# Side-chain swaps in a minibinder for UPF0235 protein CO611_05900

The target, bacterial UPF0235 protein CO611_05900: MRVLQLKVKPNARSQSLTEGEDGIWLAQLKSPPVDGKANAELIALLAKHFGCRKSDVQIKTGAGSRLKRVLLPE

The starting design, a 75-residue minibinder: SLSLAEEVLLLLARLLRLMARNPKAREEGYRFYYYAYLKVMKMIKEGKPDDPENQEELKELYEMAKELIEEYESQ

Folding the sequences together gives this model.
């Protein structure tokens, strides 16, 4: 398992995932930050980008924080 | 009393000491440490740590620093 640190921007006009120079990722998500919708979109985006299953993605930071720690397979 | 920016800096100092003695804390925490430290120093240099947008970011930095410390201090 490896840990990814990222900042989430919900309600974005387009979806994107980029790694910053400092190693903190930026995830722009179209979903609103309610009812787990942004978290579900984030999980799907990370699974697609890193080539793993959605079930392998674990968000460790609470749902209301834009700055998140995420566990991924190596 | 301490400002939120000063409280974040104190937590970052605590995280740094933890990283010095715990390799897993260091591996996960060092990128966040530098990111957070530079963010706080920029706010201070610009004279605006108390602006509402900066206070919201400081709360996020505080919580992540606290989570890292809590996870690795028990090891």
């Amino acid at each position: 398992m490896r840990v990814l640190q990222l900042k989430v921007k919900p309600n974005a006009r387009s979806q994107s995932l980029t790694e910053g120079e400092d190693g903190i990722w930026l995830a722009q998500l179209k979903s609103p930050p309610v009812d787990g919708k942004a978290n579900a979109e984030l999980i799907a985006l990370l699974a697609k980008h890193f080539g793993c299953r959605k079930s392998d993605v674990q968000i460790k930071t609470g749902a209301g924080s834009r700055l998140k720690r995420v566990l991924l397979p190596e | 009393s301490l400002s939120l920016a000063e409280e974040v800096l104190l937590l970052l100092a605590r995280l740094l000491r933890l990283m010095a003695r715990n390799p897993k804390a260091r591996e996960e925490g060092y990128r966040f440490y530098y990111y957070a430290y530079l963010k706080v120093m920029k706010m201070i240099k610009e004279g605006k740590p108390d602006d509402p947008e900066n206070q919201e970011e400081l709360k996020e930095l505080y919580e992540m620093a606290k989570e890292l410390i809590e996870e690795y201090e028990s090891q």

The binder's second and third helices lie against target strands and neighboring loops. There the target offers hydrophobic Val3, Ile24 and Leu67, basic Lys7, Lys60, Arg66 and Arg69, and acidic Asp22.

All structures and binding changes here are computed predictions, not observations. Each round makes one swap in the parent sequence, meaning the best design so far.

## 1. Isoleucine in place of Tyr35

The binder's Tyr35, on helix 2, rests against the target's Ile24. True or false: isoleucine here is predicted to outperform the parent sequence?

False, it is predicted to underperform, and tyrosine stays. The variant cannot be placed reliably on the target. A shorter, branched side chain may fail to reach the surface that the ring covers.

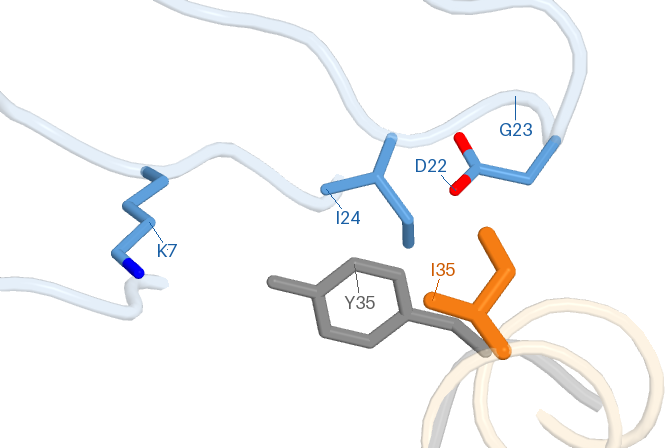
Isoleucine (orange) in place of Tyr35 (gray), overlaid on the parent's pose, with target residues Lys7, Asp22, Gly23 and Ile24 in blue. Here and below, any dashes link polar atoms that lie close in one sampled model; a bond that most other predictions lack is treated as absent in the text.

## 2. Glutamine in place of Phe32

Phe32, also on helix 2, touches the target's Leu67. Would glutamine hurt the binder's grip?

Yes, modelled binding weakens, and the swap is dropped. No dependable bound arrangement emerges, but a polar amide is plausibly a poorer neighbor for leucine than a hydrophobic ring.

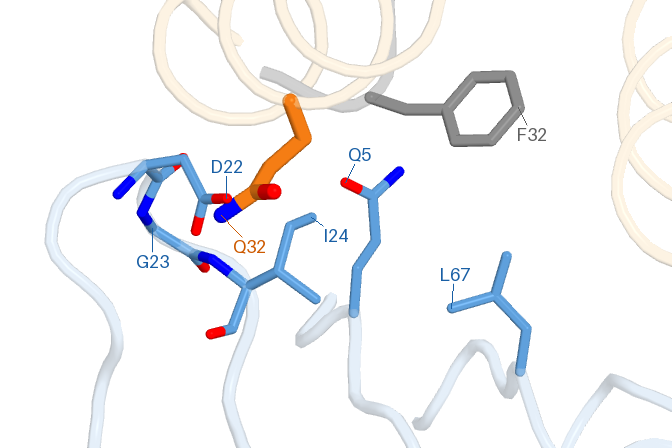
Glutamine in place of Phe32, overlaid on the parent's pose, near target Gln5, Ile24 and Leu67.

## 3. Tyrosine in place of Glu28

From helix 2, Glu28 contacts the target's Val3, makes a backbone hydrogen bond with its Gln5 and forms a salt bridge with its Arg69. What is the call on tyrosine: keep, cut, or indifferent?

Cut; predicted binding worsens. The variant's position on the target is uncertain. Tyrosine cannot form the salt bridge, and its bulk may be awkward too.

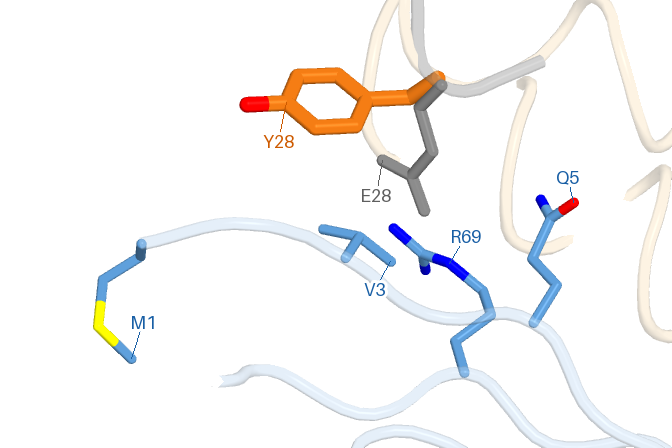
Tyrosine in place of Glu28, overlaid on the parent's pose, near target Val3, Gln5 and Arg69.

## 4. Asparagine in place of Glu28

This swap puts a small, neutral amide where Glu28 pairs with the target's Arg69. In which direction, if any, does binding move?

Downward: computed binding deteriorates, so glutamate remains. Again there is no trustworthy complex to inspect. With large and small neutral residues both losing, the missing charge is a likely common cause.

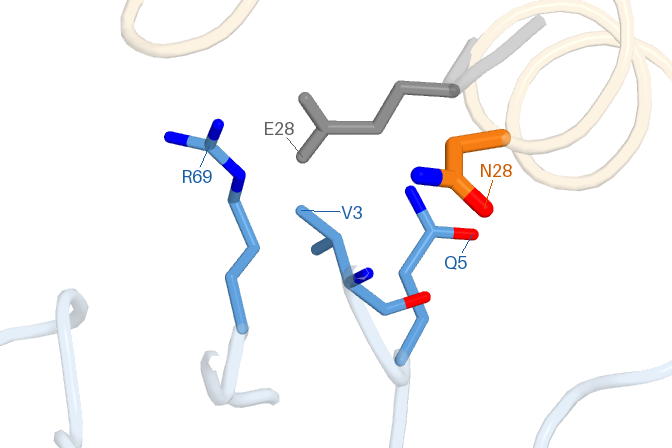
Asparagine in place of Glu28, overlaid on the parent's pose, near target Val3, Gln5 and Arg69.

## 5. Serine in place of Glu67

The binder's Glu67, on helix 3, only grazes the target's Thr61 and Arg69. True or false: serine would outperform it?

True, predicted binding improves, and Ser67 enters the parent sequence. It settles against Thr61 and hydrogen-bonds to Arg69. A compact polar residue seems to fit this spot better than a long acidic one.

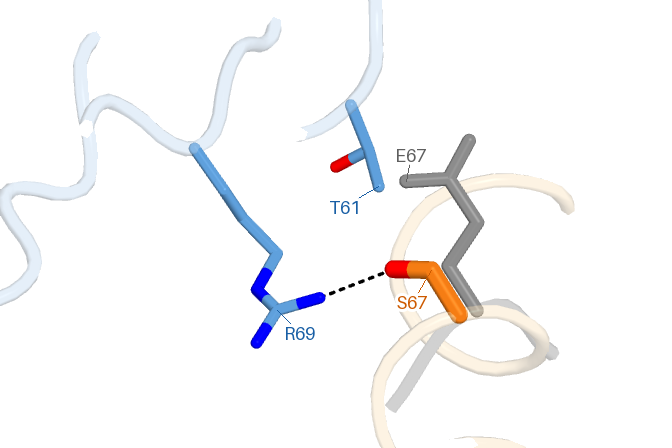
Serine in place of Glu67, with target Thr61 and Arg69.

## 6. Lysine in place of Leu38

Leu38, on helix 2, has no lasting contact with the target. Would lysine hurt the binder's grip?

No, it is expected to improve it, and Lys38 is carried forward. The lysine has no consistent partner on the target either, so the contacts leave this gain unexplained.

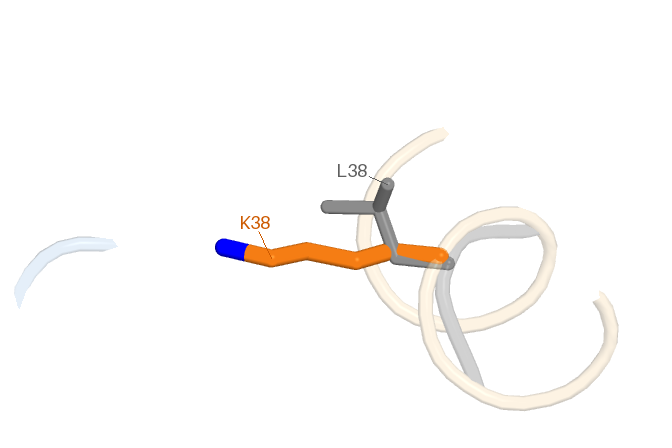
Lysine in place of Leu38, with no target residue close enough to draw.

## 7. Glutamine in place of Glu57

Glu57, on helix 3, forms a salt bridge with the target's Lys7. For glutamine, is the call keep, cut, or indifferent?

Cut; modelled binding worsens. Gln57 loses the bridge and merely brushes the target's Arg66. The binder's Tyr35 now touches Lys7, and its Lys39 no longer sits close to that like charge, but these shifts apparently do not repay the loss.

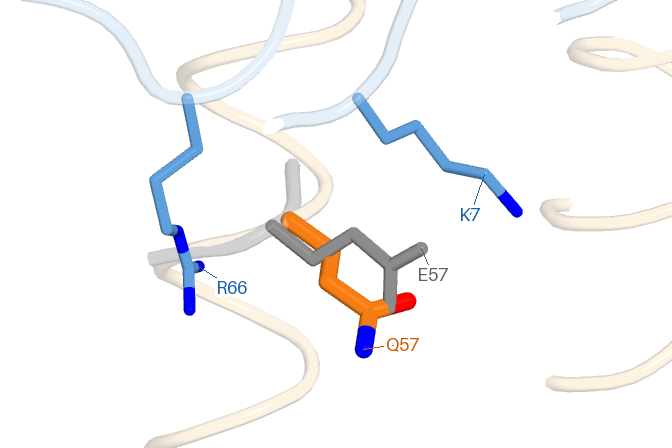
Glutamine in place of Glu57, with target Lys7 and Arg66.

## 8. Tryptophan in place of Tyr35

Tryptophan brings a larger ring system to where Tyr35 meets the target's Ile24. Which way, if at all, does binding change?

Downward: predicted binding deteriorates sharply, and the swap is discarded. Trp35 reaches the target's Asp22, Ile24 and Leu67, and the binder's Glu60 also meets Leu67. However, the binder's Phe32 leaves Leu67, and its Ser67 leaves the target's Thr61. The bigger ring may gain its contacts by unseating others.

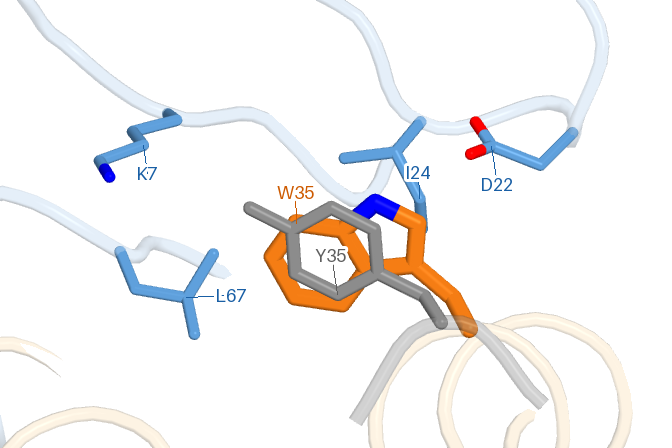
Tryptophan in place of Tyr35, with target Lys7, Asp22, Ile24 and Leu67.

## 9. Aspartate in place of Glu57

Aspartate carries the charge that pairs Glu57 with the target's Lys7, on a side chain one carbon shorter. True or false: this variant would beat the parent sequence?

False, it is computed to bind less well, so Glu57 stays. Asp57 bridges to both Lys7 and the target's Arg66, so the contacts do not explain the decline. Glutamate's extra reach may allow better geometry.

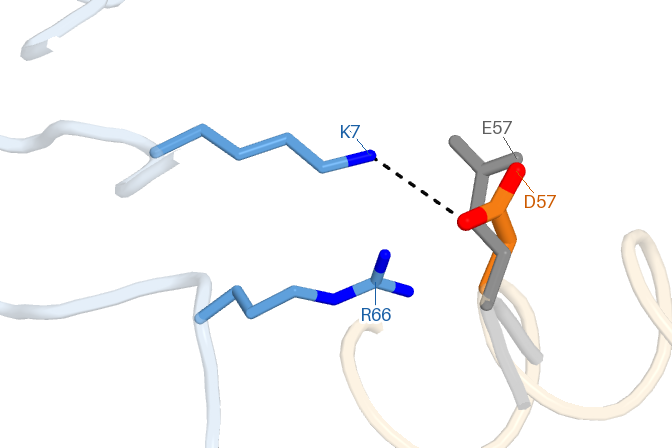
Aspartate in place of Glu57, with target Lys7 and Arg66.

## 10. Valine in place of Arg31

Arg31, on helix 2, lies over the target's Gly23. Would valine loosen the binder's hold?

Yes, predicted binding is far weaker, and arginine is retained. Val31 touches the target's Gln5 and Gly23, and the binder's Met64 gains contact with target Thr61, while its Ser67 loses the hydrogen bond to target Arg69. These changes suggest a shifted fit, and valine's low helix propensity may add to the cost.

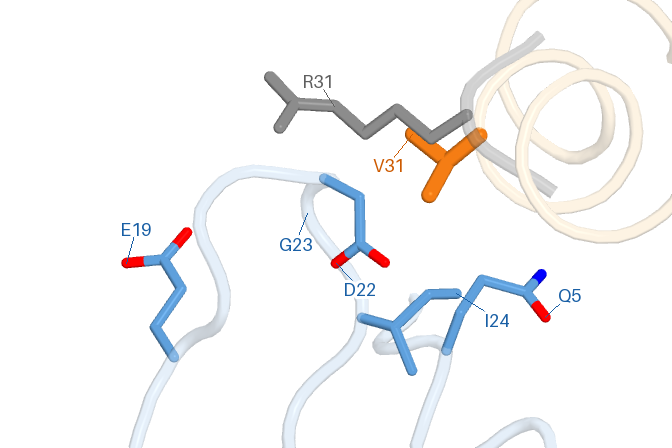
Valine in place of Arg31, with target Gln5, Asp22, Gly23 and Ile24.

## 11. Aspartate in place of Tyr35

A short acid replaces the ring that leans on the target's Ile24. Keep, cut, or indifferent?

Cut; computed binding worsens greatly, and no convincing pose is found. Aspartate probably gives up hydrophobic contact while bringing negative charge near the target's Asp22. Tyrosine has now outranked aliphatic, larger aromatic and acidic replacements.

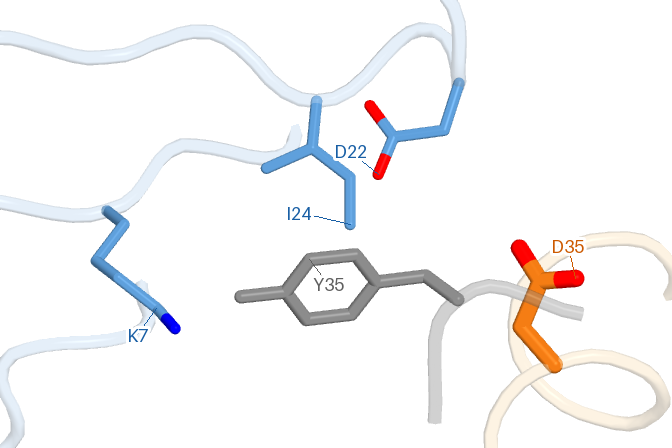
Aspartate in place of Tyr35, with target Lys7, Asp22 and Ile24.

## 12. Phenylalanine in place of Glu71

The binder's Glu71, on helix 3, makes salt bridges with the target's Lys60 and Arg69. What is the direction of any change with phenylalanine?

Downward: modelled binding falls steeply, and Glu71 stays. How the variant would sit on the target is unclear. An uncharged ring cannot keep those bridges, which likely anchor this end of the helix.

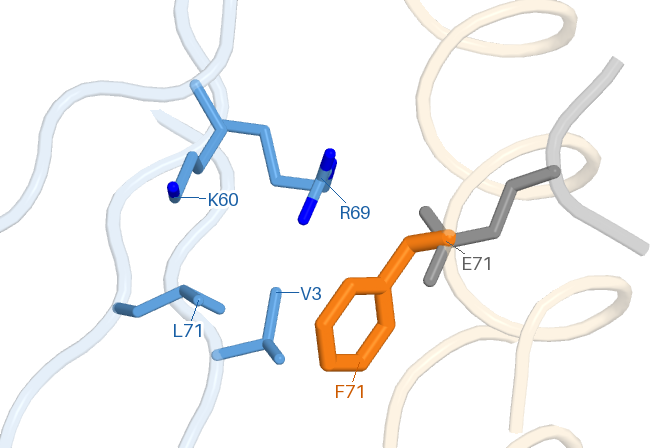
Phenylalanine in place of Glu71, with target Val3, Lys60, Arg69 and Leu71.

## 13. Arginine in place of Tyr34

Tyr34, on helix 2, makes no persistent contact with the target. True or false: the arginine variant would outperform the parent sequence?

True, by a large predicted margin, and Arg34 joins Lys38 and Ser67 in the parent sequence. The arginine only skims the target's Asp22, but the binder's Lys38 now forms a salt bridge with that aspartate. The binder's Glu28 also nestles against target Gln5, and its Arg31 against target Ile24.

Added positive charge may help seat helix 2 beside the acidic loop residue. That apparently outweighs the losses: Phe32 parts from target Leu67, and Ser67 gives up its hydrogen bond to target Arg69.

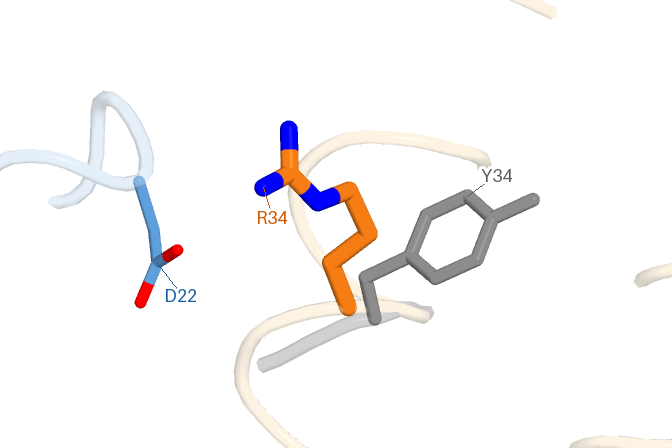
Arginine in place of Tyr34, with target Asp22.

## 14. Leucine in place of Glu57

In the new parent sequence, Glu57 still pairs with the target's Lys7. Would leucine hurt the binder's grip?

Yes, it is expected to weaken binding and is set aside. Leu57 makes only glancing contact with the target's Arg66. Taken with glutamine and aspartate, this suggests that both charge and length matter here.

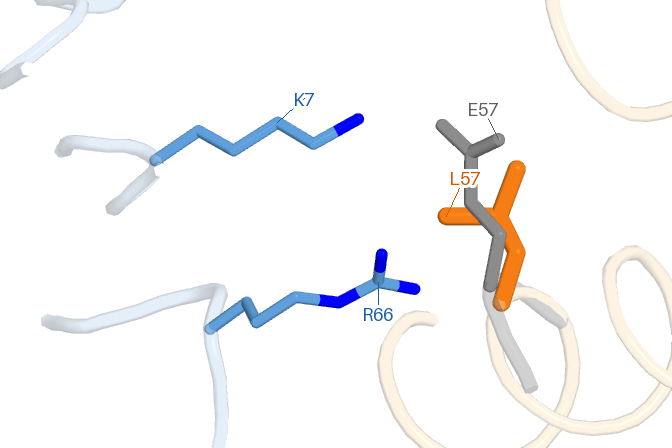
Leucine in place of Glu57, with target Lys7 and Arg66.

## 15. Methionine in place of Lys38

The binder's Lys38 now pairs with the target's Asp22, and methionine is similarly long and flexible but neutral. What is the call: keep, cut, or indifferent?

Cut; predicted binding is much worse. Met38 finds no stable contact, and the salt bridge between the binder's Glu53 and the target's Arg66 disappears too. Lysine's value seems to lie in its charged tip.

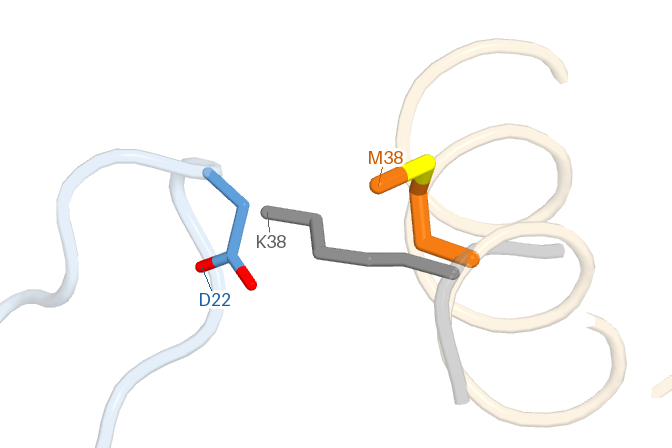
Methionine in place of Lys38, with target Asp22.

## 16. Asparagine in place of Glu28

The swap from round 4 returns in the current parent sequence, where Glu28 lies against the target's Val3 and Gln5, keeping its backbone hydrogen bond and its bridge to Arg69. Which way does binding move, if it moves?

Downward: computed binding deteriorates severely, and glutamate stays. The variant again lacks a reliable pose. The improvements elsewhere do not appear to make this glutamate's charge and reach dispensable.

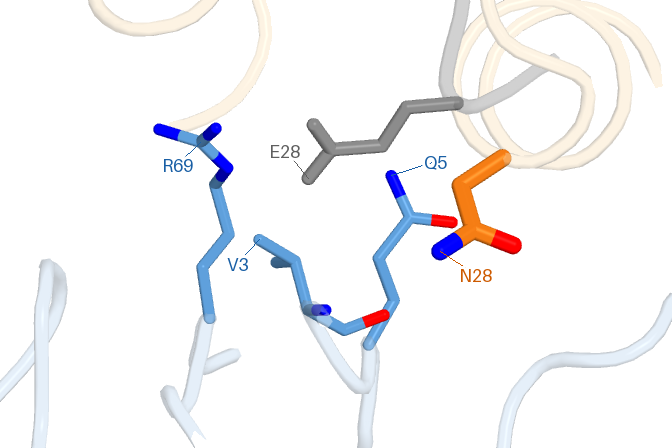
Asparagine in place of Glu28, overlaid on the current parent's pose, near target Val3, Gln5 and Arg69.

## 17. Valine in place of Glu60

Glu60, on helix 3, lies along the target's Arg66, pairs with its charge and hydrogen-bonds to its backbone. True or false: valine would do better?

False, it is predicted to underperform badly and is dropped. No well-defined complex results. Valine's side chain can supply neither polar interaction, so the hold on this target loop is probably lost.

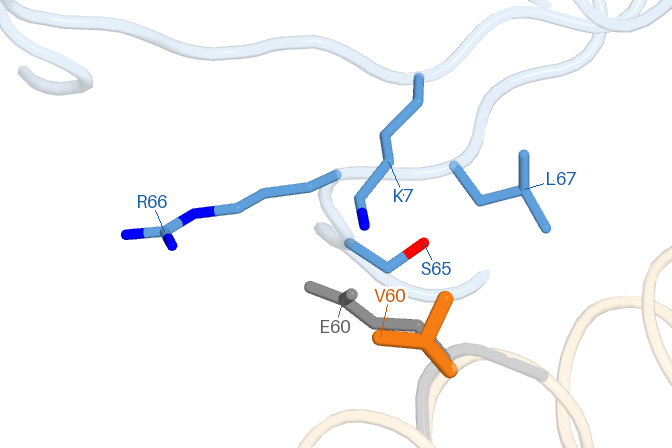
Valine in place of Glu60, with target Lys7, Ser65, Arg66 and Leu67.

## 18. Glutamate in place of Lys38

This swap reverses the charge of the binder residue paired with the target's Asp22. Would it hurt the binder's grip?

Yes, modelled binding weakens greatly, and lysine remains. Glu38 has no regular target contact, and new links from the binder's Glu56 to target Arg66 and its Met64 to target Gln5 do not compensate. As with methionine, the lost bridge is the likely cause, perhaps compounded by repulsion from Asp22.

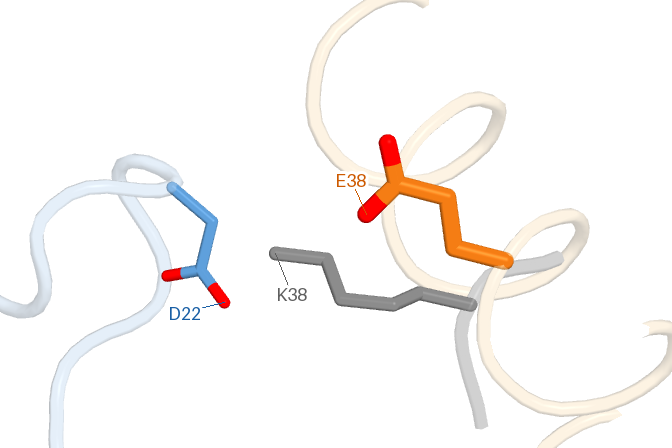
Glutamate in place of Lys38, with target Asp22.

## 19. Asparagine in place of Ser67

The binder's Ser67 sits against the target's Thr61. For the somewhat larger asparagine, is it keep, cut, or indifferent?

Indifferent; predicted binding is about flat, so the parent sequence is unchanged. Asn67 also rests on Thr61, suggesting that either compact, neutral polar residue serves.

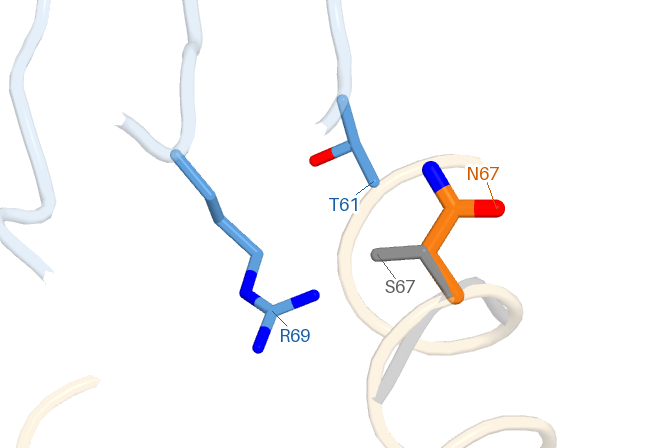
Asparagine in place of Ser67, with target Thr61 and Arg69.

## What this target wants from a binder

The best design overall is the one from round 13, with arginine in place of Tyr34, lysine in place of Leu38 and serine in place of Glu67. It is predicted to bind far better than the start.

Its sequence: SLSLAEEVLLLLARLLRLMARNPKAREEGYRFYRYAYKKVMKMIKEGKPDDPENQEELKELYEMAKSLIEEYESQ

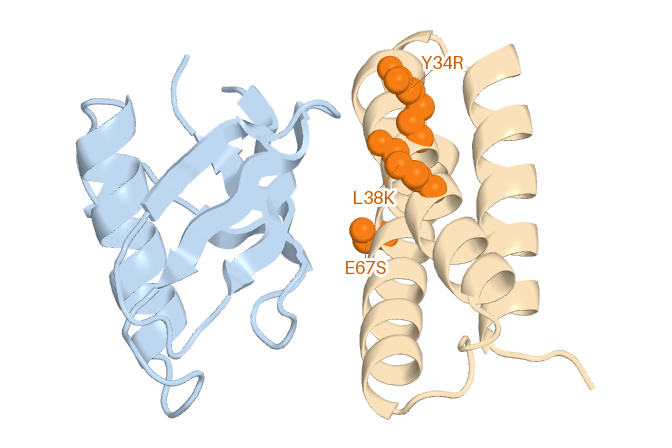
The final complex, with the target pale blue, the binder pale orange and the side chains that differ from the start as orange spheres.

The predictions favor glutamates facing the target's basic residues. Binder Glu28 pairs with target Arg69, Glu57 with Lys7, Glu60 with Arg66, and Glu71 with Lys60 and Arg69. Every replacement tried at these positions lowers predicted binding, even aspartate at 57. Near the target's Asp22, the preference turns to positive charge, with arginine at binder position 34 and lysine at 38.

Over the target's Gly23 and Ile24, the predictions favor keeping the binder's Arg31 and Tyr35, whose ring also meets target Asp22 and Leu67 in the final complex. Binder position 67 suits a small, neutral polar residue against target Thr61, and position 32 prefers phenylalanine to glutamine in the starting design. The binder's Met64 and Leu68 add packing around target Arg69, and its Glu53 bridges to target Arg66, though none of these is varied here.

The swaps to avoid, by these predictions, are those that neutralize or reverse a paired charge, shorten Glu57, put valine in place of Arg31, or trade Tyr35 for a smaller or bulkier side chain.